# Side-chain replacements in a minibinder for the immunity protein CdiI

The target is the ribonuclease toxin immunity protein CdiI from an unclassified Chamaesiphon, with the sequence: MLSPNLFEGIQYDSDPFWVVKEFLNTLSGHYFYWGLNHVTNGQGCGTEHAGCVFPTDGKDEDEEIHDGVYCYYFDDSVVISEEDFRSILKVACERYIFIYPNCVDKKHIQAIIDKMK

The starting binder, 70 residues long, has the sequence: GVLFTPKIVRLWVKVREKYKPEIRKVVKEVRRYRESGEFTPEIKQEKAEAMAKLYAKMLPDLAKAIKKAQ

The two are predicted to dock like this:
Amino acid sequence: MLSPNLFEGIQYDSDPFWVVKEFLNTLSGHYFYWGLNHVTNGQGCGTEHAGCVFPTDGKDEDEEIHDGVYCYYFDDSVVISEEDFRSILKVACERYIFIYPNCVDKKHIQAIIDKMK
Amino acid sequence: GVLFTPKIVRLWVKVREKYKPEIRKVVKEVRRYRESGEFTPEIKQEKAEAMAKLYAKMLPDLAKAIKKAQ
């Protein structure tokens, strides 16, 4: 019933990016490609529990408060560089294709992986 | 759960700041039960319901923020 997590064995005490990994886990399965299309265009997305906001999302000066990607998971949050976010996202894409090797979006996801350096 | 598009998630982040202490309280309770070995399926369900009630309490503030942003 539930989709497998993209990131397993997260070391919460030592991994500075665990919030980002948990956010991506909330998208795993049905929502992953939907979320991918937003974040690859520098746009945030989320659910009640977890999400992200990019510095370019809003044009309202009151809301441009982060120099990076702001991610939340329940009461925790982190701000990371767009470069670090893309690195983690690339791993998520690779793991998604590993879990779902016959997904209809495979070619599009692989193209995204190939562009990430 | 409810999927938030880029415009909506930005507003949700602002609403969340008002309710962060309440979110933190539920998360701390979950952590305490896990550390004590008492995180039964019944407690898990109880805390999931507490989070759902909290989010339902937050949705009117989100709706107001959406209308204000029009």

The site on the target includes Tyr31, Trp34 and His38 in helices, the stretch from Gln43 to His49, an acidic loop around Asp60 and Glu63, and a patch formed by Tyr70, Tyr72, Phe74 and Asp75. The binder meets it with an N-terminal loop, its first helix and part of its second. All structures and binding effects described here are computed rather than measured, and may be mistaken. Each variant is made from and compared with the reference, the best design up to that point, which is initially the starting binder.

1. Val9→Asn/Arg16→Lys comes out far behind in the prediction. In the binder's first helix, Val9 rests against the target's Gly44, Cys45 and Tyr72, whereas Asn hydrogen-bonds to Tyr72 and the Cys45 and Cys52 backbone. Lys16 gives up arginine's contacts with the target's Tyr72 and Phe74 for a bond to the Glu48 backbone. The new bonds may not repay the cost of burying a polar amide where valine sat, although neither replacement is tested alone.

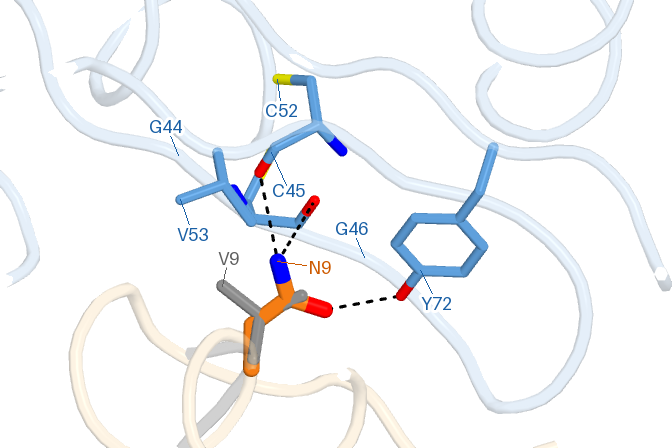
Val9→Asn near the target's Gly44, Cys45, Cys52 and Tyr72, with the old side chain gray, the new one orange and target residues blue. The close-ups each come from a single predicted structure, whose polar contacts are dashed; the text goes by what most predictions agree on, which may be fewer bonds.

2. With Leu11→Tyr/Lys14→Pro/Lys20→His, the binder falls behind. His20 gains a hydrogen bond to the backbone of the target's Asp75, and position 11 stays at the margin of the interface. Pro14 loses lysine's contact with the target's Glu63, and the binder's Arg10 loses its salt bridge to the same residue. Proline lacks a backbone amide hydrogen and may disturb the first helix.

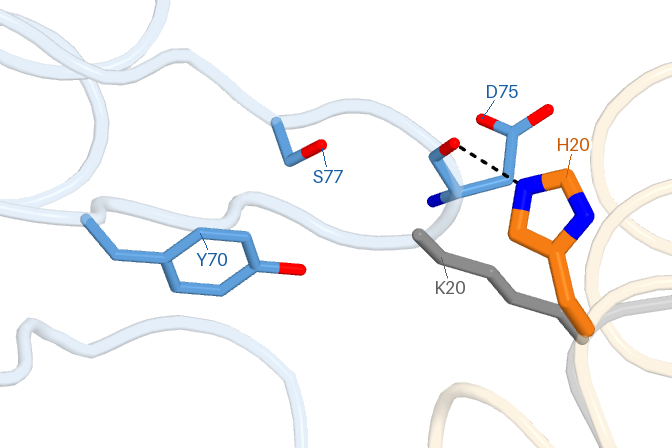
Lys20→His beside the target's Tyr70, Asp75 and Ser77.

3. Val2→Ile/Leu3→Val finishes level with the reference, which is retained. Both positions lie in the binder's N-terminal loop. Ile2 still touches the target's Glu48, though without the backbone hydrogen bond, and the shorter Val3 still reaches the target's Tyr31 and Trp34. These aromatic rings seem to accept more than one size of nonpolar partner.

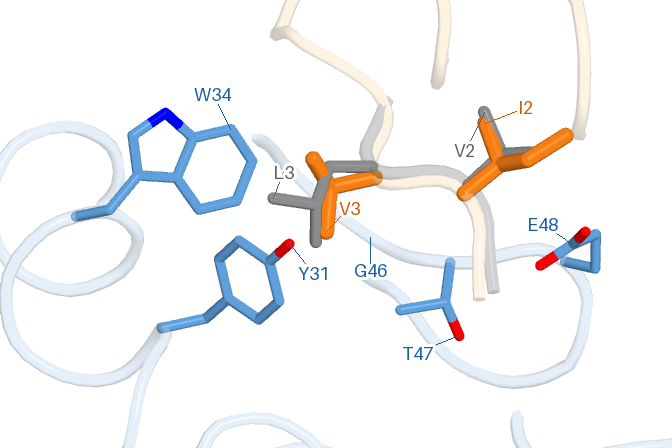
Val2→Ile/Leu3→Val with the target's Tyr31, Trp34 and Glu48.

4. Gly1→Arg/Leu3→Met also makes no appreciable difference to the prediction and is not kept. Arg1 reaches the target's Thr47 and bonds to the Thr26 backbone, while Met3 adds Thr47 to leucine's aromatic partners. The binder's Val2, however, loses its hold on the target's Glu48, so gains and losses along the loop may cancel.

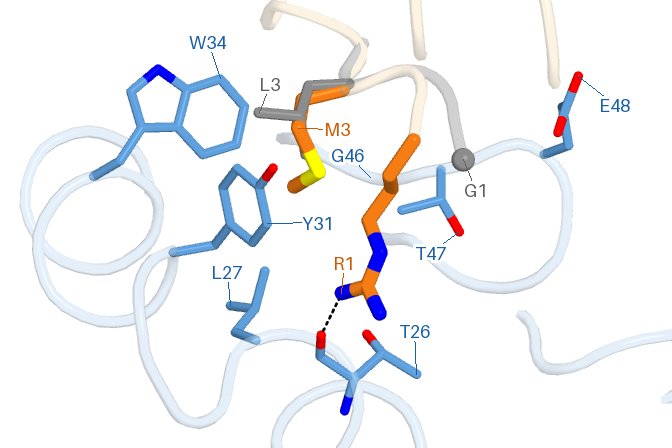
Gly1→Arg/Leu3→Met among the target's Thr26, Tyr31, Trp34 and Thr47.

5. Gly1→Gln/Val2→His/Pro6→Ser comes out ahead and becomes the reference. Gln1 lies against the target's Thr47, and His2 keeps the backbone bond to the target's Glu48 while adding a hydrogen bond that valine's side chain cannot make. At the start of the first helix, Ser6 trades proline's contacts with the target's His38, Gln43 and Gly44 for a backbone bond to Gly44, plausibly through its newly available amide hydrogen. The binder's Thr5 also settles against the target's Trp34 and His38. The gain belongs to the three replacements jointly.

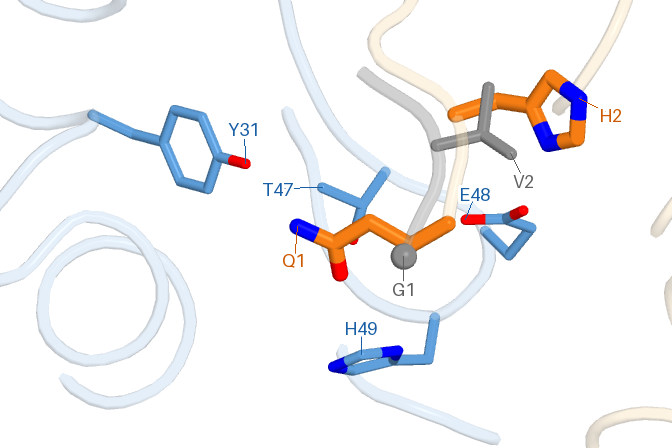
Gly1→Gln/Val2→His next to the target's Thr47 and Glu48.

6. The prediction puts Gln1→Met/Trp12→Tyr/Tyr55→Glu far behind the new reference. Met1 adds contact with the target's Tyr31. Tyr12 preserves tryptophan's bond to the backbone of the target's Glu48, but no longer spans the gap to Tyr72. In the second helix, Glu55 bonds to the target's His49 yet brings a negative charge close to Glu48. Both the smaller ring and the charge are plausible liabilities.

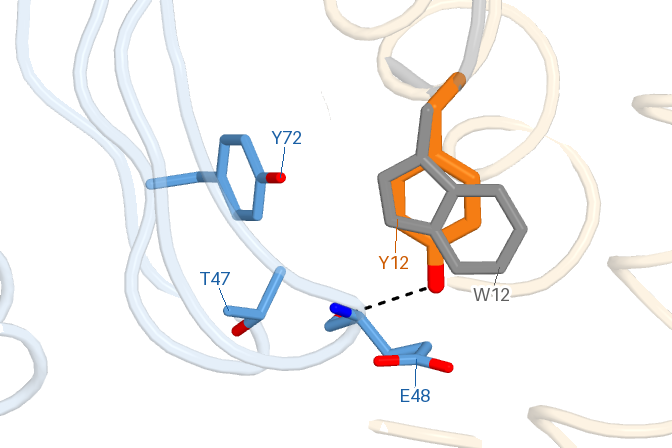
Trp12→Tyr with the target's Thr47, Glu48 and Tyr72.

7. Val13→Tyr/Arg24→His likewise trails by a wide margin. Val13 fits against the target's Tyr70 and Tyr72, but the bulkier Tyr13 meets only Tyr70, and the binder's Val9 also parts from Tyr72. Farther along the first helix, a hydrogen bond from His24 takes the place of arginine's salt bridge to the target's Asp75. Histidine is shorter and mostly uncharged, so it probably complements this carboxylate less well.

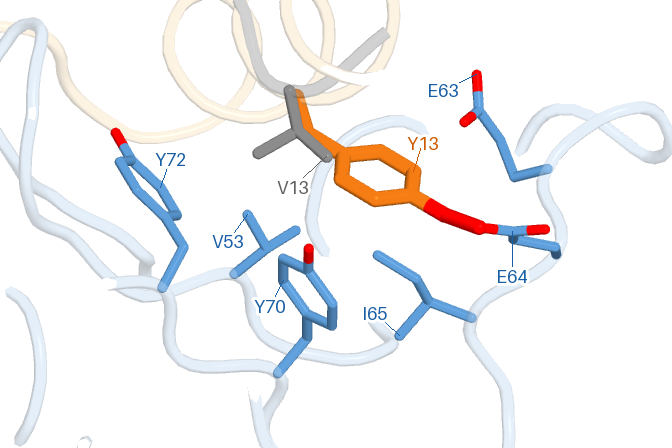
Val13→Tyr near the target's Val53, Tyr70 and Tyr72.

8. For Leu3→Phe/Val27→Ile the outcome is essentially unchanged, and the reference stands. Phe3 keeps the target's Tyr31 and Trp34 as partners and adds Thr47, while Ile27 contacts the target's Phe74 and Asp75 just as valine does. Extra nonpolar bulk fits at both positions without evident benefit.

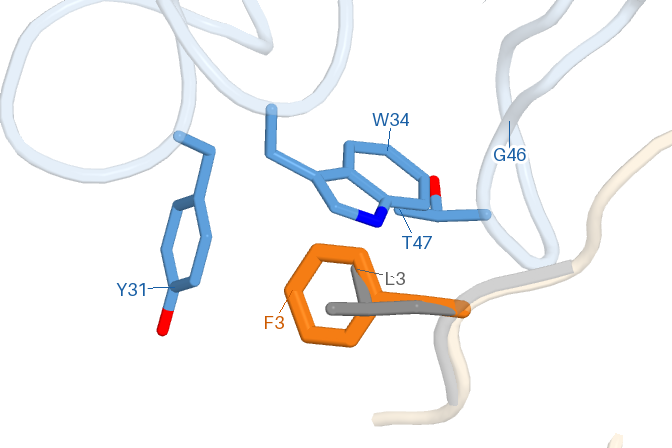
Leu3→Phe against the target's Tyr31, Trp34 and Thr47.

9. Trp12→Gly/Arg24→Tyr/Tyr55→Phe lands far behind. Gly12 has no side chain to offer the target's Glu48 and Tyr72, and Tyr24 makes no lasting contact where arginine paired with the target's Asp75. Phe55 keeps the target's Glu48 as a neighbor but loses His49. Removing a large ring and a salt bridge could explain the result, which leaves the effect of Phe55 itself unresolved.

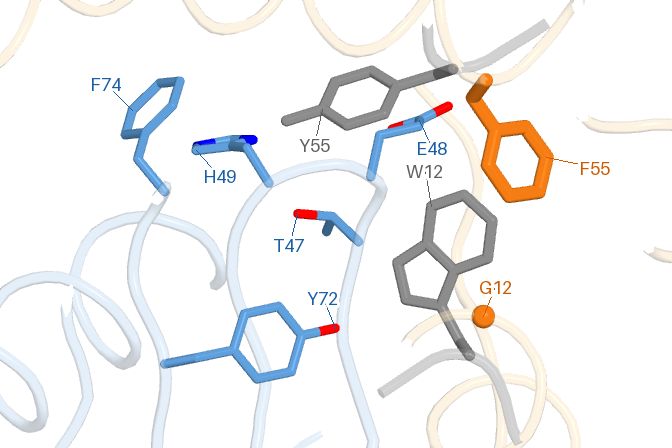
Trp12→Gly/Tyr55→Phe with the target's Glu48, His49, Tyr72 and Phe74.

10. A large predicted setback follows Val9→Phe/Tyr55→His. Phe9 retains valine's partners and extends to the target's Gly46, Gly51 and Cys52, but the binder's Trp12 loses the target's Tyr72 and its Arg10 loses Val53. His55 no longer reaches the target's His49. The ring at position 9 may wedge neighboring side chains away, so touching more of the target need not mean fitting it better.

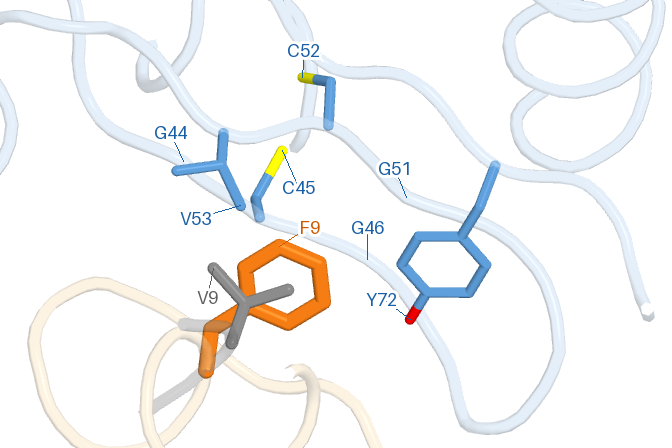
Val9→Phe among the target's Gly44, Cys45, Gly46, Gly51, Cys52, Val53 and Tyr72.

11. Arg16→Lys/Lys20→Gly/Val27→Ala draws level with the reference and is not carried forward. Here Lys16 preserves arginine's contact with the target's Tyr72 and its bond to the Phe74 backbone. Gly20 lets go of the target's Asp75, and Ala27 of Phe74, while a salt bridge appears between the binder's Arg34 and the target's Asp76. Since lysine is tolerated at position 16 here, suspicion in variant 1 shifts toward Asn9.

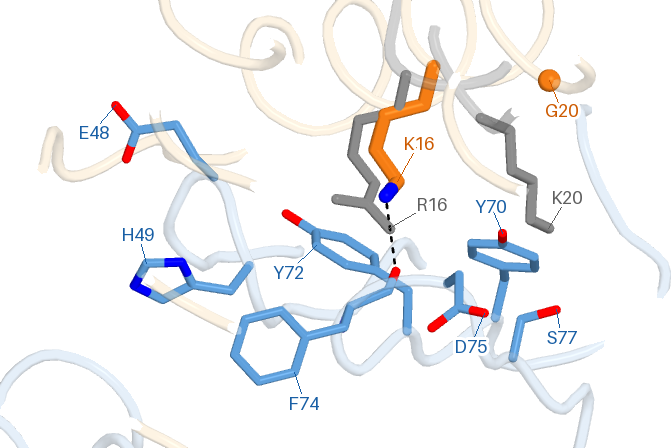
Arg16→Lys/Lys20→Gly near the target's Tyr72, Phe74 and Asp75.

12. His2→Lys/Ser6→Tyr/Lys20→Gly comes out behind. Lys2 keeps the backbone bond to the target's Glu48 but not histidine's additional hydrogen bond. Tyr6 retains the bond to the target's Gly44 and spreads over Gln43 and Asp57, while the binder's Thr5 leaves the target's Trp34. Gly20 again loses the target's Asp75, but it was tolerated in variant 11, which points toward the N-terminal replacements.

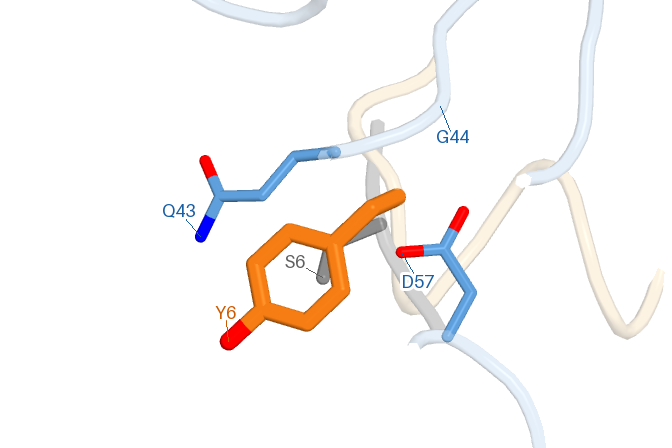
Ser6→Tyr beside the target's Gln43, Gly44 and Asp57.

13. Phe4→Trp/Val13→Met loses ground in the prediction. Trp4 reproduces phenylalanine's backbone bond to the target's Gly46 and its contacts with Thr47 and Glu48. Met13 adds the target's Val53 to Tyr70 and Tyr72. These contacts do not explain the decline, though the binder's Thr5 and Val9 separate from the target's Trp34 and Gly44, respectively, perhaps displaced by the larger side chains.

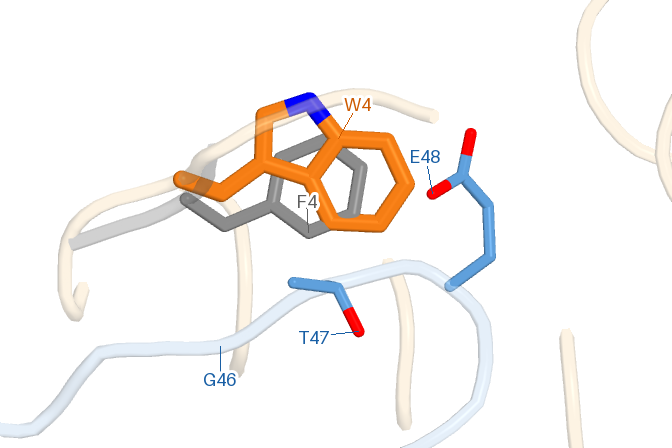
Phe4→Trp along the target's Gly46, Thr47 and Glu48.

14. The reference also stays ahead of His2→Asp/Phe4→Ile/Lys7→Glu. Asp2 puts a like charge beside the target's Glu48, where histidine formed hydrogen bonds, and Glu7 forfeits lysine's salt bridge to the target's Asp60. Ile4 keeps the backbone bond to the target's Gly46 but falls short of Glu48. Adding carboxylates opposite so acidic a surface is probably unfavorable.

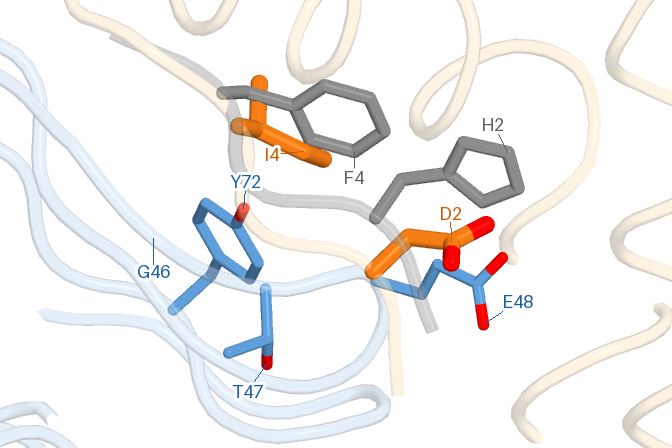
His2→Asp/Phe4→Ile with the target's Gly46, Thr47 and Glu48.

15. Arg16→Tyr/Lys20→Arg/Val27→Leu ends up far behind. Tyr16 leaves the target's Tyr72 and Glu48 to lie against Phe74 and Asp75, bonding to the backbone of both. Arg20 also bonds to the backbone of the target's Asp75, and Leu27 keeps valine's partners. Meanwhile the binder's Ile23 and Arg24 lose their close packing on this loop, which suggests that the incoming side chains crowd it.

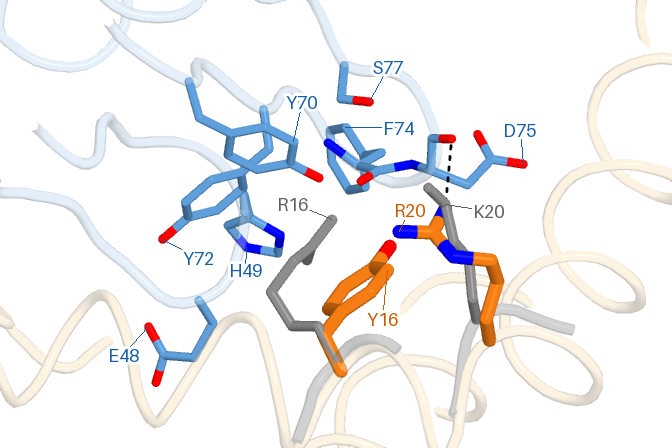
Arg16→Tyr/Lys20→Arg around the target's Tyr72, Phe74 and Asp75.

16. In the prediction, Gln1→Glu/Leu11→Met/Arg24→Gln comes out behind. Glu1 touches the target's Thr47 as glutamine does, and position 11 has no stable partner before or after. Gln24 remains against the target's Asp75 but, being neutral, cannot form the salt bridge, and the binder's Ile23 and Met51 lose the target's Phe74. The missing charge pair is a likely cause, possibly compounded by the added acid at position 1.

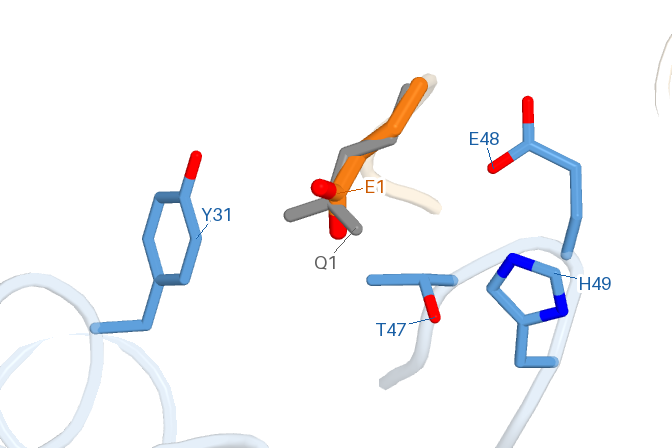
Gln1→Glu near the target's Thr47 and Glu48.

17. Thr5→Asn/Tyr55→Phe moves ahead and is adopted as the reference. Phe55, lacking tyrosine's hydroxyl, keeps the target's Glu48 and His49 and now also meets Phe74, a fitting partner for a nonpolar ring. Asn5 largely withdraws from the target's Trp34 and His38, while the binder's Phe4 closes on the target's Gly46, and its Ser6 on Gln43 and Gly44. Either replacement could supply the gain, but the poor showing of variant 9 now seems more likely to stem from positions 12 and 24.

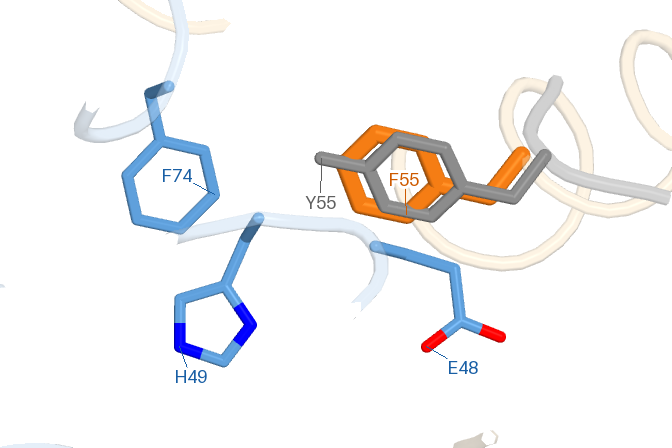
Tyr55→Phe with the target's Glu48, His49 and Phe74.

18. Glu17→Ala/Arg24→Lys drops far behind this reference. Glu17 only grazes the target's Tyr70, and alanine makes no lasting contact. Lys24 keeps the positive charge yet scarcely reaches the target's Asp75, losing both the packing and the salt bridge. Together with the other replacements at position 24, this suggests that arginine's reach and flat guanidinium group matter as well as its charge, though Ala17 may contribute.

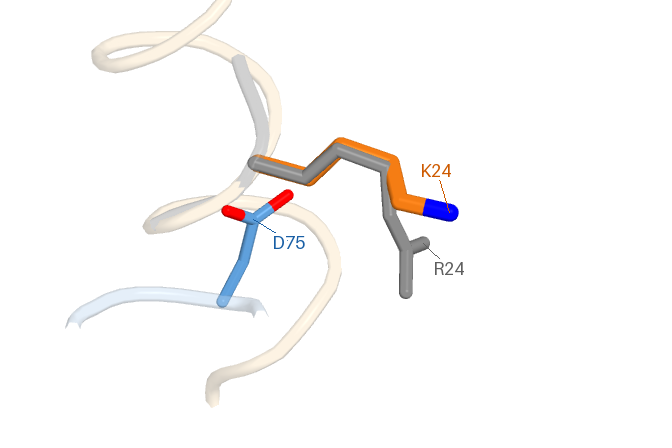
Arg24→Lys opposite the target's Asp75.

19. Phe4→Val/Val13→Ala/Arg16→Lys comes out far behind, and the binder shifts on the target. Val4 retains only the backbone bond to the target's Gly46. Ala13 loses the target's Tyr70 and Tyr72, and Lys16 loses Tyr72 and Phe74, while the binder's Trp12 also leaves Tyr72. Shortening several side chains at once probably removes the packing that holds the loop and first helix in place.

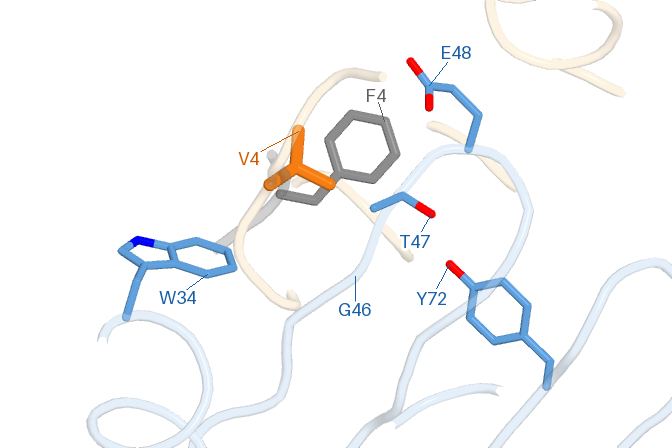
Phe4→Val near the target's Gly46, Thr47 and Glu48.

The best design overall is variant 17, which carries Gly1→Gln/Val2→His/Thr5→Asn/Pro6→Ser/Tyr55→Phe. It comes out far ahead of the starting binder in the prediction, with a confidently modelled interface, and has the sequence: QHLFNSKIVRLWVKVREKYKPEIRKVVKEVRRYRESGEFTPEIKQEKAEAMAKLFAKMLPDLAKAIKKAQ

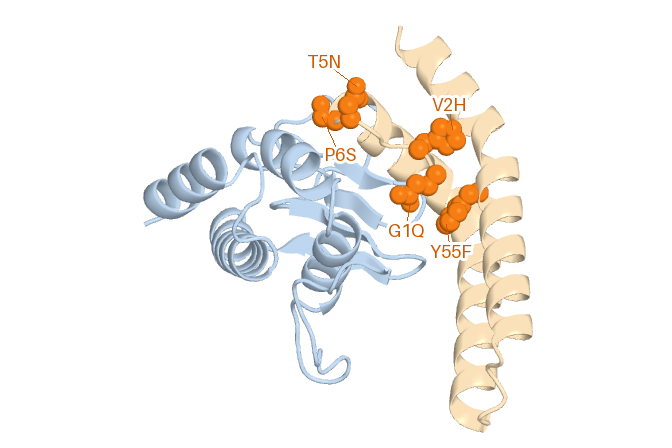
The final complex, with the target pale blue, the binder pale orange and the side chains that differ from the start as orange spheres.

Because replacements were always made in groups, preferences at single positions remain inferences. The predictions favor a binder whose N-terminal segment forms backbone hydrogen bonds with the target's Gly44, Gly46 and Glu48, with His2 as a polar partner for Glu48, Phe4 lying along Gly46 to Glu48, and a small serine at position 6. Binder position 3 accepts varied nonpolar side chains against the target's Tyr31 and Trp34.

At the center, the predictions favor compact valines at binder positions 9 and 13, the broad ring of Trp12, and Arg16, all gathered around the target's Tyr72. Lysine at 16 is tolerated only in one setting. The target's Phe74 suits nonpolar neighbors, supplied by the binder's Ile23, Val27, Met51 and Phe55, with some latitude at 27. The binder's Arg10 and Lys14 answer the target's acidic loop, and its Arg24 pairs with the target's Asp75; every variant that replaces Arg24 comes out behind.

The predictions argue against added acids near the target's Glu48 or Asp60, proline in the middle of the first helix, departures from valine at 9 or 13 or from phenylalanine at 4, a smaller residue at 12, and bulky groups that gain contacts by displacing their neighbors.